# Interface edits in a minibinder against a TseB-like domain

The surface covered by the binder was mainly a β-sheet, with an exposed edge strand and an aromatic face bordered by charged residues. It belongs to the target, a cell wall elongation regulator TseB-like domain-containing protein from Bacillaceae. The 69-residue minibinder paired its first strand with that edge and laid its second helix across the face.

Target sequence: MVLLLGVSFLVWMYTSISHDREAGQTEAEALALAETDLANVENVSTYNGNIPIHIVKGSTENGTEQLAFLDLSEKKVLKVEDMSGQISPEAMRQQWQQSCASCQFKDIQYGYEEQEPVFQLTYIDEQNRYVFDYFTLSGDNFDQRFAFKRTQ

Starting binder: ENIEMEINLNSGNLFPQKIQLIIIQKILDIIDKYVDDDDEEAKKAIKIMKKIVQKLLEIVDDEIDDLSQ

Backbone model:
């Protein structure tokens, strides 16, 4: 009896979390297509900063690549960023690697910090720390960095 | 803002650690909702704590993914 209640509660928690995630991506695509100039959706990602942000990448009818930053809880478009004057994630990674030659790359993703689109780079530095480092979409430093030193 | 801290990740306890961080994250969300908007120091502290917990969750998820390979 107690085990069944415990398992049921865990299943309920797990399915609620999974369900909300799936609905959020579909909703993000719909909101972007309806409320921005995007004509198609190439990618949807989620960035969890101060609030969860959905980031929809796509292009307009004219072929201009854009990022739409969405707050789904408010059903609101926070910002649309025109990517024609910005660098790619691949270029950002290459620029970063040249300045951090001994660092081990882990990940790069779009983010939204202090009302501004950013790149978030995740890497292991020379001191074996997990680092979250932030750059503007033009590749300049953004004033935010988290470094986590693992215990020995 | 530059934050450095030490973390203790145990590969045998990553899932319980993830649950603890999720619980802390939910508690911080509740505290943030009820903290007086005029209390700038409390709001700033909660914002920083929420950022830290979110980054810790990302580290734990990365470590879990590494173990499943």
């Amino acid at each position: 009896m107690v085990l069944l209640l415990g398992v049921s509660f865990l299943v309920w928690m797990y399915t609620s979390i999974s369900h909300d995630r799936e609905a959020g991506q579909t909703e993000a695509e719909a909101l972007a297509l309806a409320e921005t100039d995007l004509a198609n959706v190439e990618n949807v990602s989620t960035y969890n900063g101060n609030i969860p942000i959905h980031i929809v990448k796509g292009s307009t009818e004219n072929g201009t690549e854009q990022l739409a930053f969405l707050d789904l809880s408010e059903k609101k478009v926070l910002k649309v960023e025109d990517m024609s004057g910005q660098i790619s994630p691949e270029a950002m990674r290459q620029q970063w690697q040249q300045s951090c030659a001994s660092c081990q790359f882990k990940d790069i993703q779009y983010g939204y910090e202090e009302q501004e689109p950013v790149f978030q780079l995740t890497y292991i530095d020379e001191q074996n720390r997990y680092v979250f480092d932030y750059f503007t979409l033009s590749g300049d430093n953004f004033d935010q960095r988290f470094a986590f030193k693992r215990t020995q | 803002e530059n934050i450095e801290m030490e973390i203790n990740l145990n590969s045998g306890n990553l899932f319980p650690q993830k649950i603890q961080l999720i619980i802390i994250q939910k508690i911080l969300d509740i505290i943030d909702k009820y903290v007086d908007d005029d209390d700038e120091e409390a709001k700033k502290a909660i914002k920083i704590m929420k950022k830290i917990v979110q980054k810790l969750l990302e580290i734990v998820d990365d470590e879990i993914d590494d173990l499943s390979q």

All structures were computed, and every binding outcome was inferred from them without measurement. Each step edited the incumbent, the best design up to that point, and was compared with it. Edited residues are always the binder's.

## The second helix and the paired strand

Step 1 combined Q54N and L56M in the second helix, where Q54 had rested against target N48 and L56 against target F148. With these edits, the predicted complex was much tighter. Both contacts persisted, N54 added a hydrogen bond to the backbone of target G49, and binder L9 met target R150. The shorter amide may suit the target loop, although its effect was not separated from the methionine's. This variant became the incumbent.

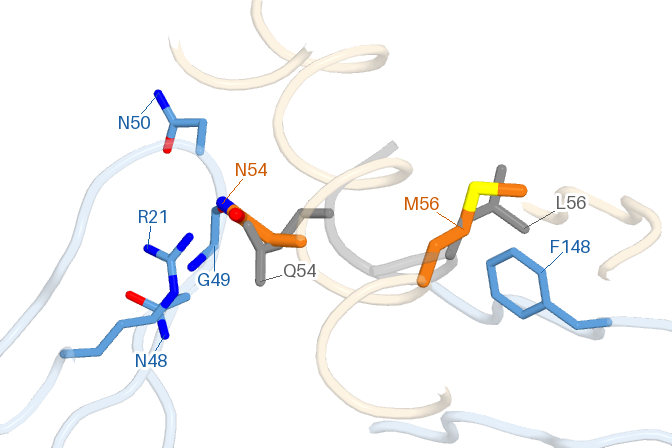
Q54N and L56M near target N48, G49 and F148, with old side chains gray, new ones orange and target residues blue. In every panel, a dashed line is a polar contact in that particular model; the text goes by what most predictions agree on, which may be fewer bonds.

Step 2 made M5Y in the strand and K47N in the helix. M5 had touched target F148, while K47 had touched target N50 and formed a salt bridge with target E114. The variant's modelled interaction lost strength against the incumbent. Y5 kept the strand pairing and N47 hydrogen-bonded to target N50, but binder positions 47 and 51 both lost their bridges to target E114, a plausible cost.

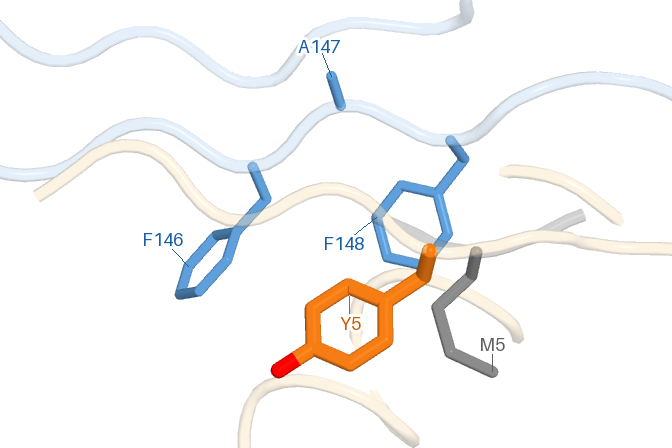
M5Y beside target F146, A147 and F148.

Step 3 paired K47E with K51R. Both lysines had bridged to target E114, and K51 had also engaged target E113, Q144 and F146. Introducing the pair decreased predicted affinity. Neither new residue paired with target E114, and R51 left target F146. Placing a carboxylate near this acidic patch was probably unfavorable.

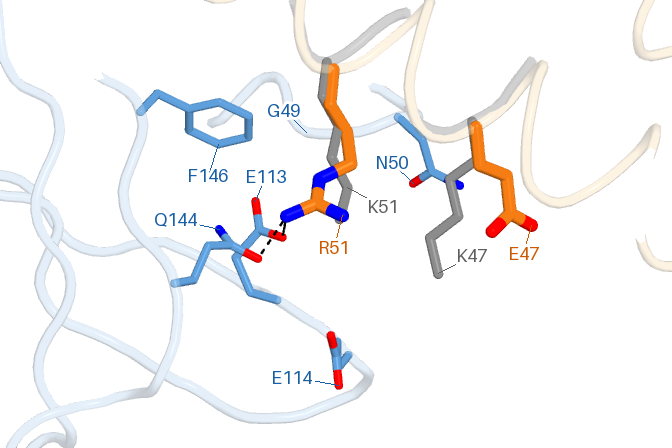
K47E and K51R near target N50, E113, E114 and F146.

## The aromatic face

Step 4 introduced E4T and K55Y. In the strand, E4 had formed a salt bridge with target R129. In the helix, K55 had lain across target F132, F146 and F148 and hydrogen-bonded to target Y47, N48, Q120 and Y134. The computed complex was much weaker. Y55 kept the phenylalanine contacts but bonded only to target Y134, and T4 made no salt bridge. A rigid ring probably cannot replace lysine's flexible stem and multiple hydrogen bonds, though either edit could have contributed.

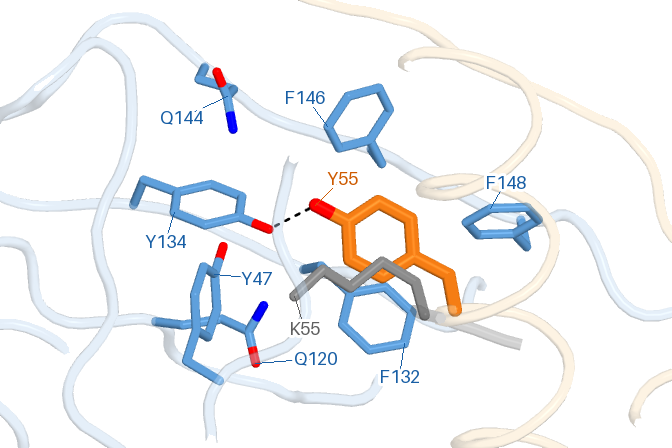
K55Y among target Y47, Q120, F132, Y134 and F146.

Step 5 made E58S and I59T in the helix. E58 had bonded to target Q120, and I59 had nestled among target Y130, F132 and F148. The predicted interaction lost much of its strength. S58 gave up the hydrogen bond, and T59 reached only target Y130, suggesting that small polar residues left the aromatic face poorly covered.

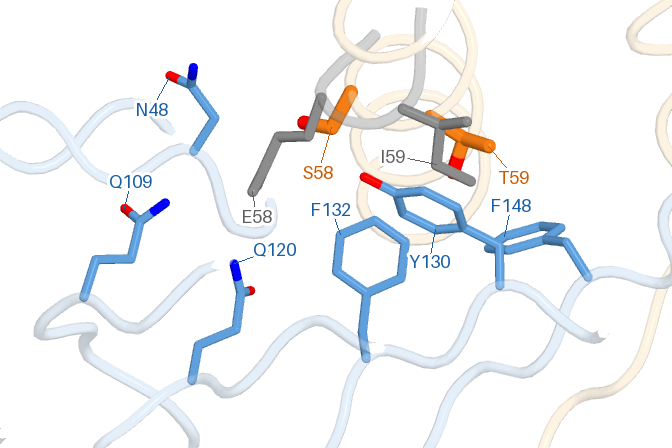
E58S and I59T near target Q120, Y130, F132 and F148.

Step 6 combined L9M, where strand residue L9 had touched target R150, with M56W, where the methionine had touched target F148. These edits lowered the expected affinity. M9 preserved the leucine's contacts, whereas W56 only grazed target F148 and binder I52 lost contact with that ring. The indole may have been too bulky for the site.

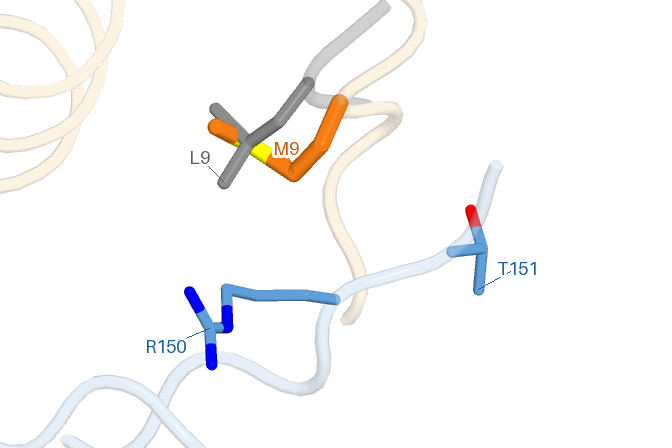
L9M beside target R150 and T151.

## The charged borders of the sheet

Step 7 applied K47Q and K51Y to the lysines facing the acidic patch of target E113 and E114. The modelled complex became much weaker. Y51 hydrogen-bonded to target E113, Y134 and Q144, while Q47 scarcely reached target N50. Neutral hydrogen bonds apparently did not compensate for the lost salt bridges.

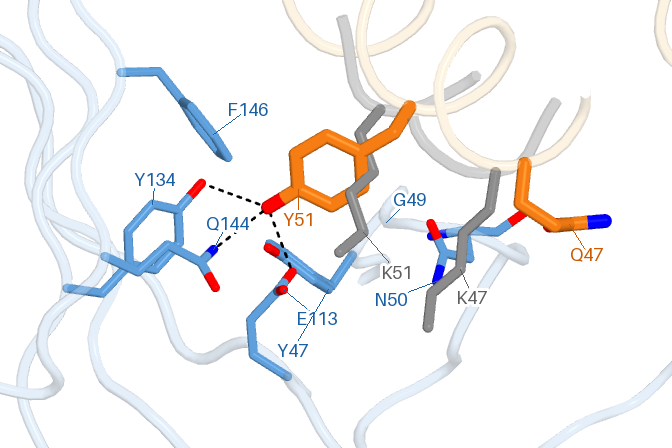
K47Q and K51Y near target N50, E113, Y134 and Q144.

Step 8 joined K51Y, at the same acidic patch, to L57D, at a helix position without steady target contact. The variant's predicted interaction fell far below the incumbent's. Y51 again made hydrogen bonds in place of salt bridges, and D57 found no lasting partner. Retaining binder K47 was not enough in this combination, although aspartate, a poor helix former, may have carried its own cost.

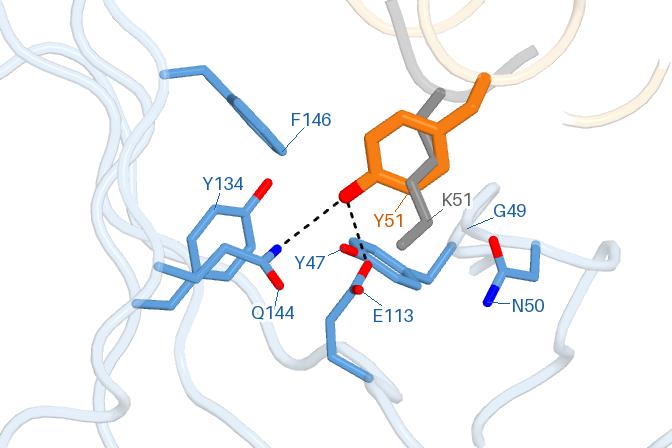
K51Y near target G49, E113, Q144 and F146.

Step 9 made K26R and K51R. K26, in the first helix, had lacked a steady partner, while K51 had met target F146 as well as the acidic patch. The edits sharply decreased computed affinity. R26 merely brushed target W12 and S16. R51 kept both salt bridges but, as in step 3, left target F146, and binder K55 lost its bond to target N48. Position 51 may therefore need lysine's shape as well as its charge.

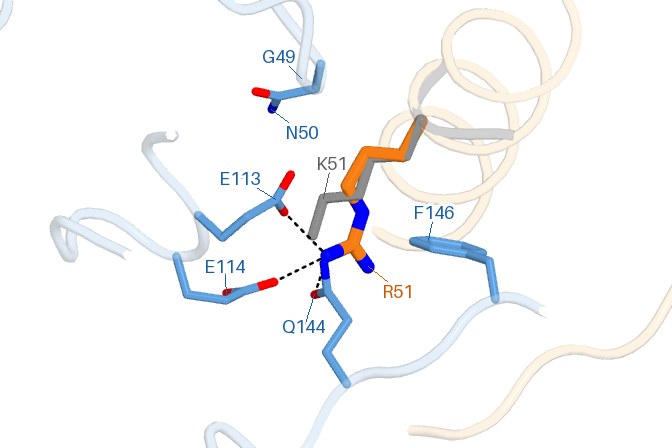
K51R near target E113, E114 and F146.

Step 10 introduced E58Q and D62P in the second helix. E58 had bonded to target Q120, and D62 had bridged to target K106 and bonded to target Y130. The predicted complex was far weaker. Q58 retained its contacts, but P62 had no steady ones, and binder D66 also lost its bridge to target K106. Proline, lacking a backbone NH, probably distorted the helix.

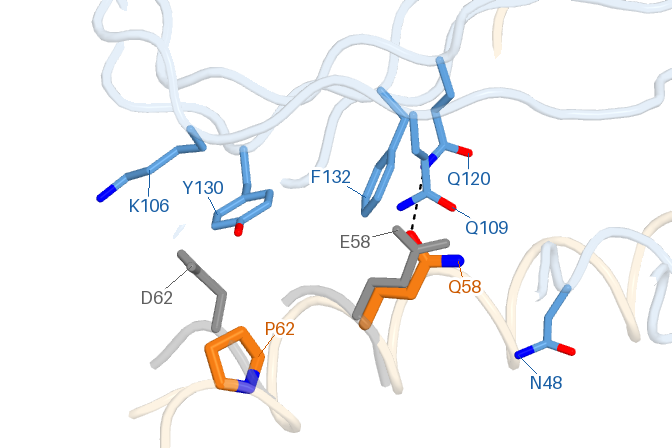
E58Q and D62P near target K106, Q120 and Y130.

## The target loop and nearby polar contacts

Step 11 combined M5I, beside target F148, with N54F, where the asparagine had bonded to the backbone of target G49. The modelled interaction lost considerable strength. I5 preserved the methionine's contacts. F54 spread along target N48, G49, N50 and P52 without the hydrogen bond, while binder K55 and E58 lost bonds to target Y47 and Q120, respectively. The large ring may have unsettled this polar network.

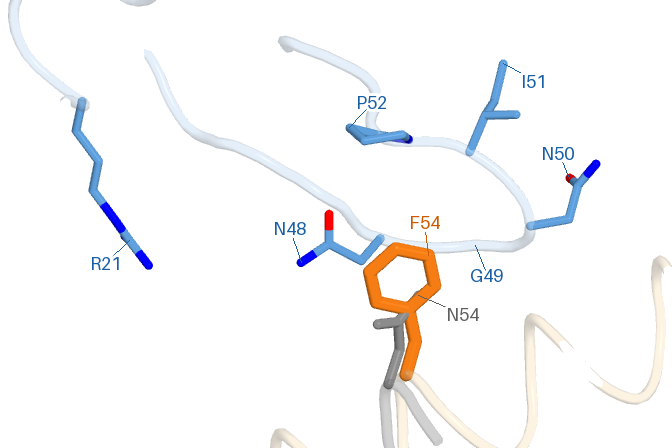
N54F against target N48, G49, N50 and P52.

Step 12 made I22L and E58Q. I22, in the first helix, had touched target I17, and E58 had met target Q120 and F132. The edits left predicted affinity about the same, and the incumbent was retained. Both residues kept their packing, although Q58 lacked the bond to target Q120. This tolerance points to proline as the likelier cause of the loss in step 10.

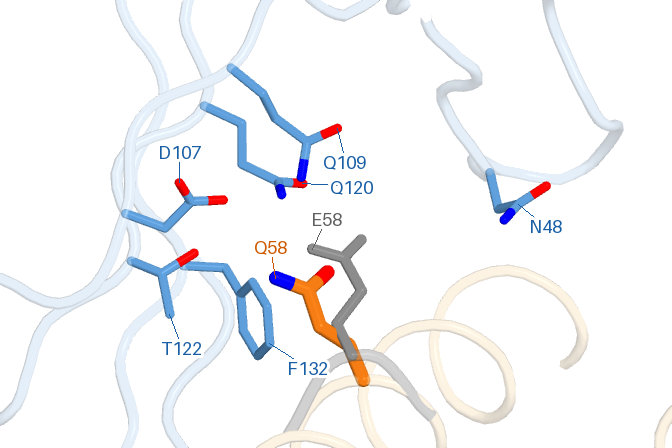
E58Q near target Q109, Q120 and F132.

## The edge strand and flanking helix contacts

Step 13 placed E6W and N8H in the strand, where E6 had lain against target K149 and N8 against target Q152. The computed complex was weaker. W6 additionally touched target T151 and H8 hydrogen-bonded to it, while binder I7 replaced L9 against target R150. Removing an acid beside a lysine may have mattered, but the contacts offer no clear explanation.

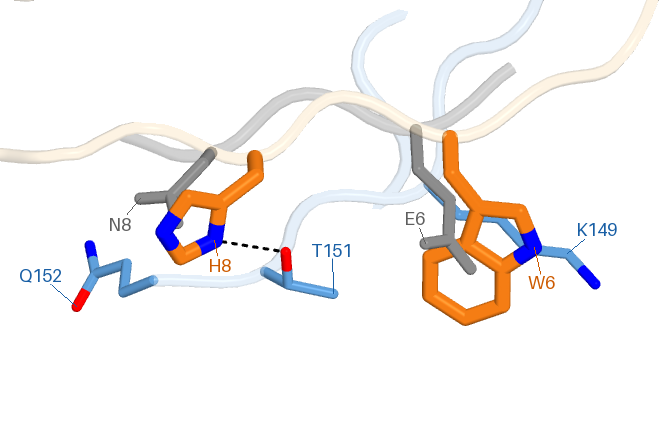
E6W and N8H beside target K149, T151 and Q152.

Step 14 paired E6K, next to target K149, with K47R, where the lysine had bridged to target E114. The variant's expected interaction lost strength against the incumbent. K6 hardly touched target K149, plausibly through charge repulsion, and R47 touched target N50 without forming the bridge.

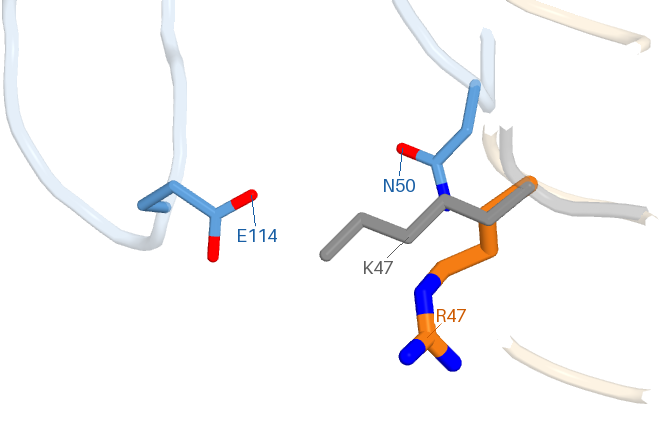
K47R near target N50 and E114.

Step 15 made I7E and L9M. I7 had contacted target F148 and paired with the backbone of target K149 and T151, and L9 had met target R150 and T151. Introducing these edits reduced modelled affinity. E7 lost the backbone pairing and only skimmed target F148, while M9 left target R150. A charge beside the aromatic ring probably loosened this end of the strand.

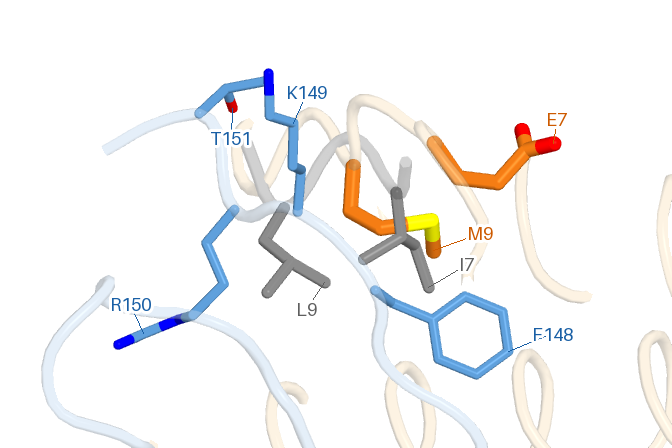
I7E and L9M along target F148, K149, R150 and T151.

Step 16 introduced N2E in the strand and D62F in the helix. N2 had only brushed target R145, whereas D62 had made polar bonds to target K106 and Y130. With both edits, the predicted complex was tighter. E2 formed salt bridges with target R129 and R145, and F62 settled against target K106, D107, T122 and Y130. Charge pairing, broader packing or both apparently outweighed the loss of the aspartate's bonds and of binder K51's bond to target Q144. This variant became the incumbent.

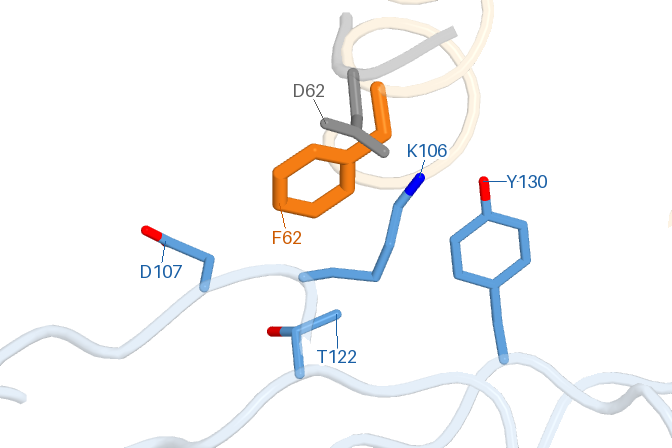
D62F among target K106, D107, T122 and Y130.

Step 17 combined K50L and M56F in the helix. Binder K50 had bonded to the backbone of target N50, and M56 had rested on target F148. The computed interaction lost a great deal of strength against the new incumbent. L50 kept contact without the bond, F56 scarcely met target F148, and binder L9 lost its pairing with target T151. As with tryptophan, an aromatic at position 56 may have fitted poorly, though neither was tested alone.

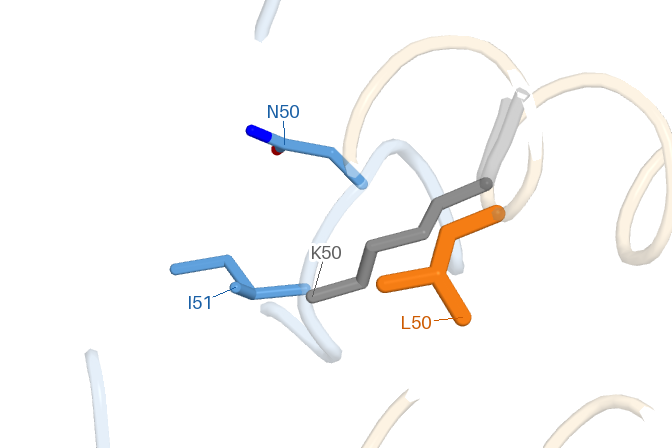
K50L beside target N50 and I51.

## The interface as a whole

The best design came from step 16 and carried N2E, Q54N, L56M and D62F. It was predicted to bind much more strongly than the starting design, and its interface was modelled with confidence.

Final binder: EEIEMEINLNSGNLFPQKIQLIIIQKILDIIDKYVDDDDEEAKKAIKIMKKIVNKMLEIVDFEIDDLSQ

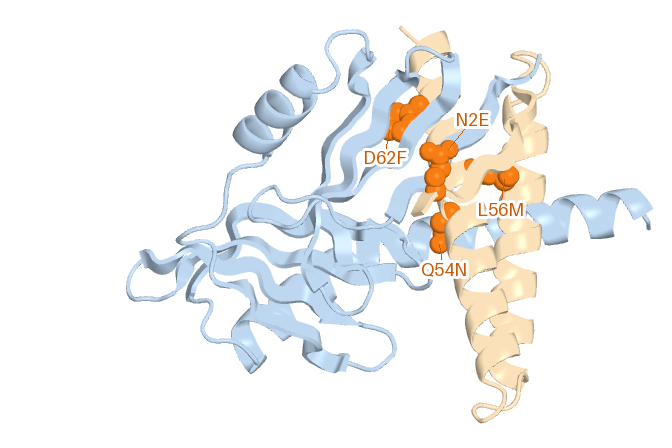
The final complex, with the target pale blue, the binder pale orange and side chains that differ from the start as orange spheres.

Because edits came in pairs, preferences at single positions remain inferences. The predictions favor a binder strand paired with target R145 through T151, with hydrophobic side chains at positions 3, 5, 7 and 9 and glutamates at 2, 4 and 6 facing target R129, R145 and K149. In the second helix, they favor nonaromatic hydrophobic residues at 52, 56 and 59 over target F148, and lysines at 51 and 55, whose stems cover aromatic rings while their tips reach polar partners. They also favor a small amide at 54, glutamate or glutamine at 58, phenylalanine at 62, and retention of the lysines at 47 and 50.

The predictions argue against arginine or tyrosine at binder position 51, aromatics at 54 through 56, small polar residues at 58 and 59, proline at 62, an acid at 7 or 47, and a positive charge at 6.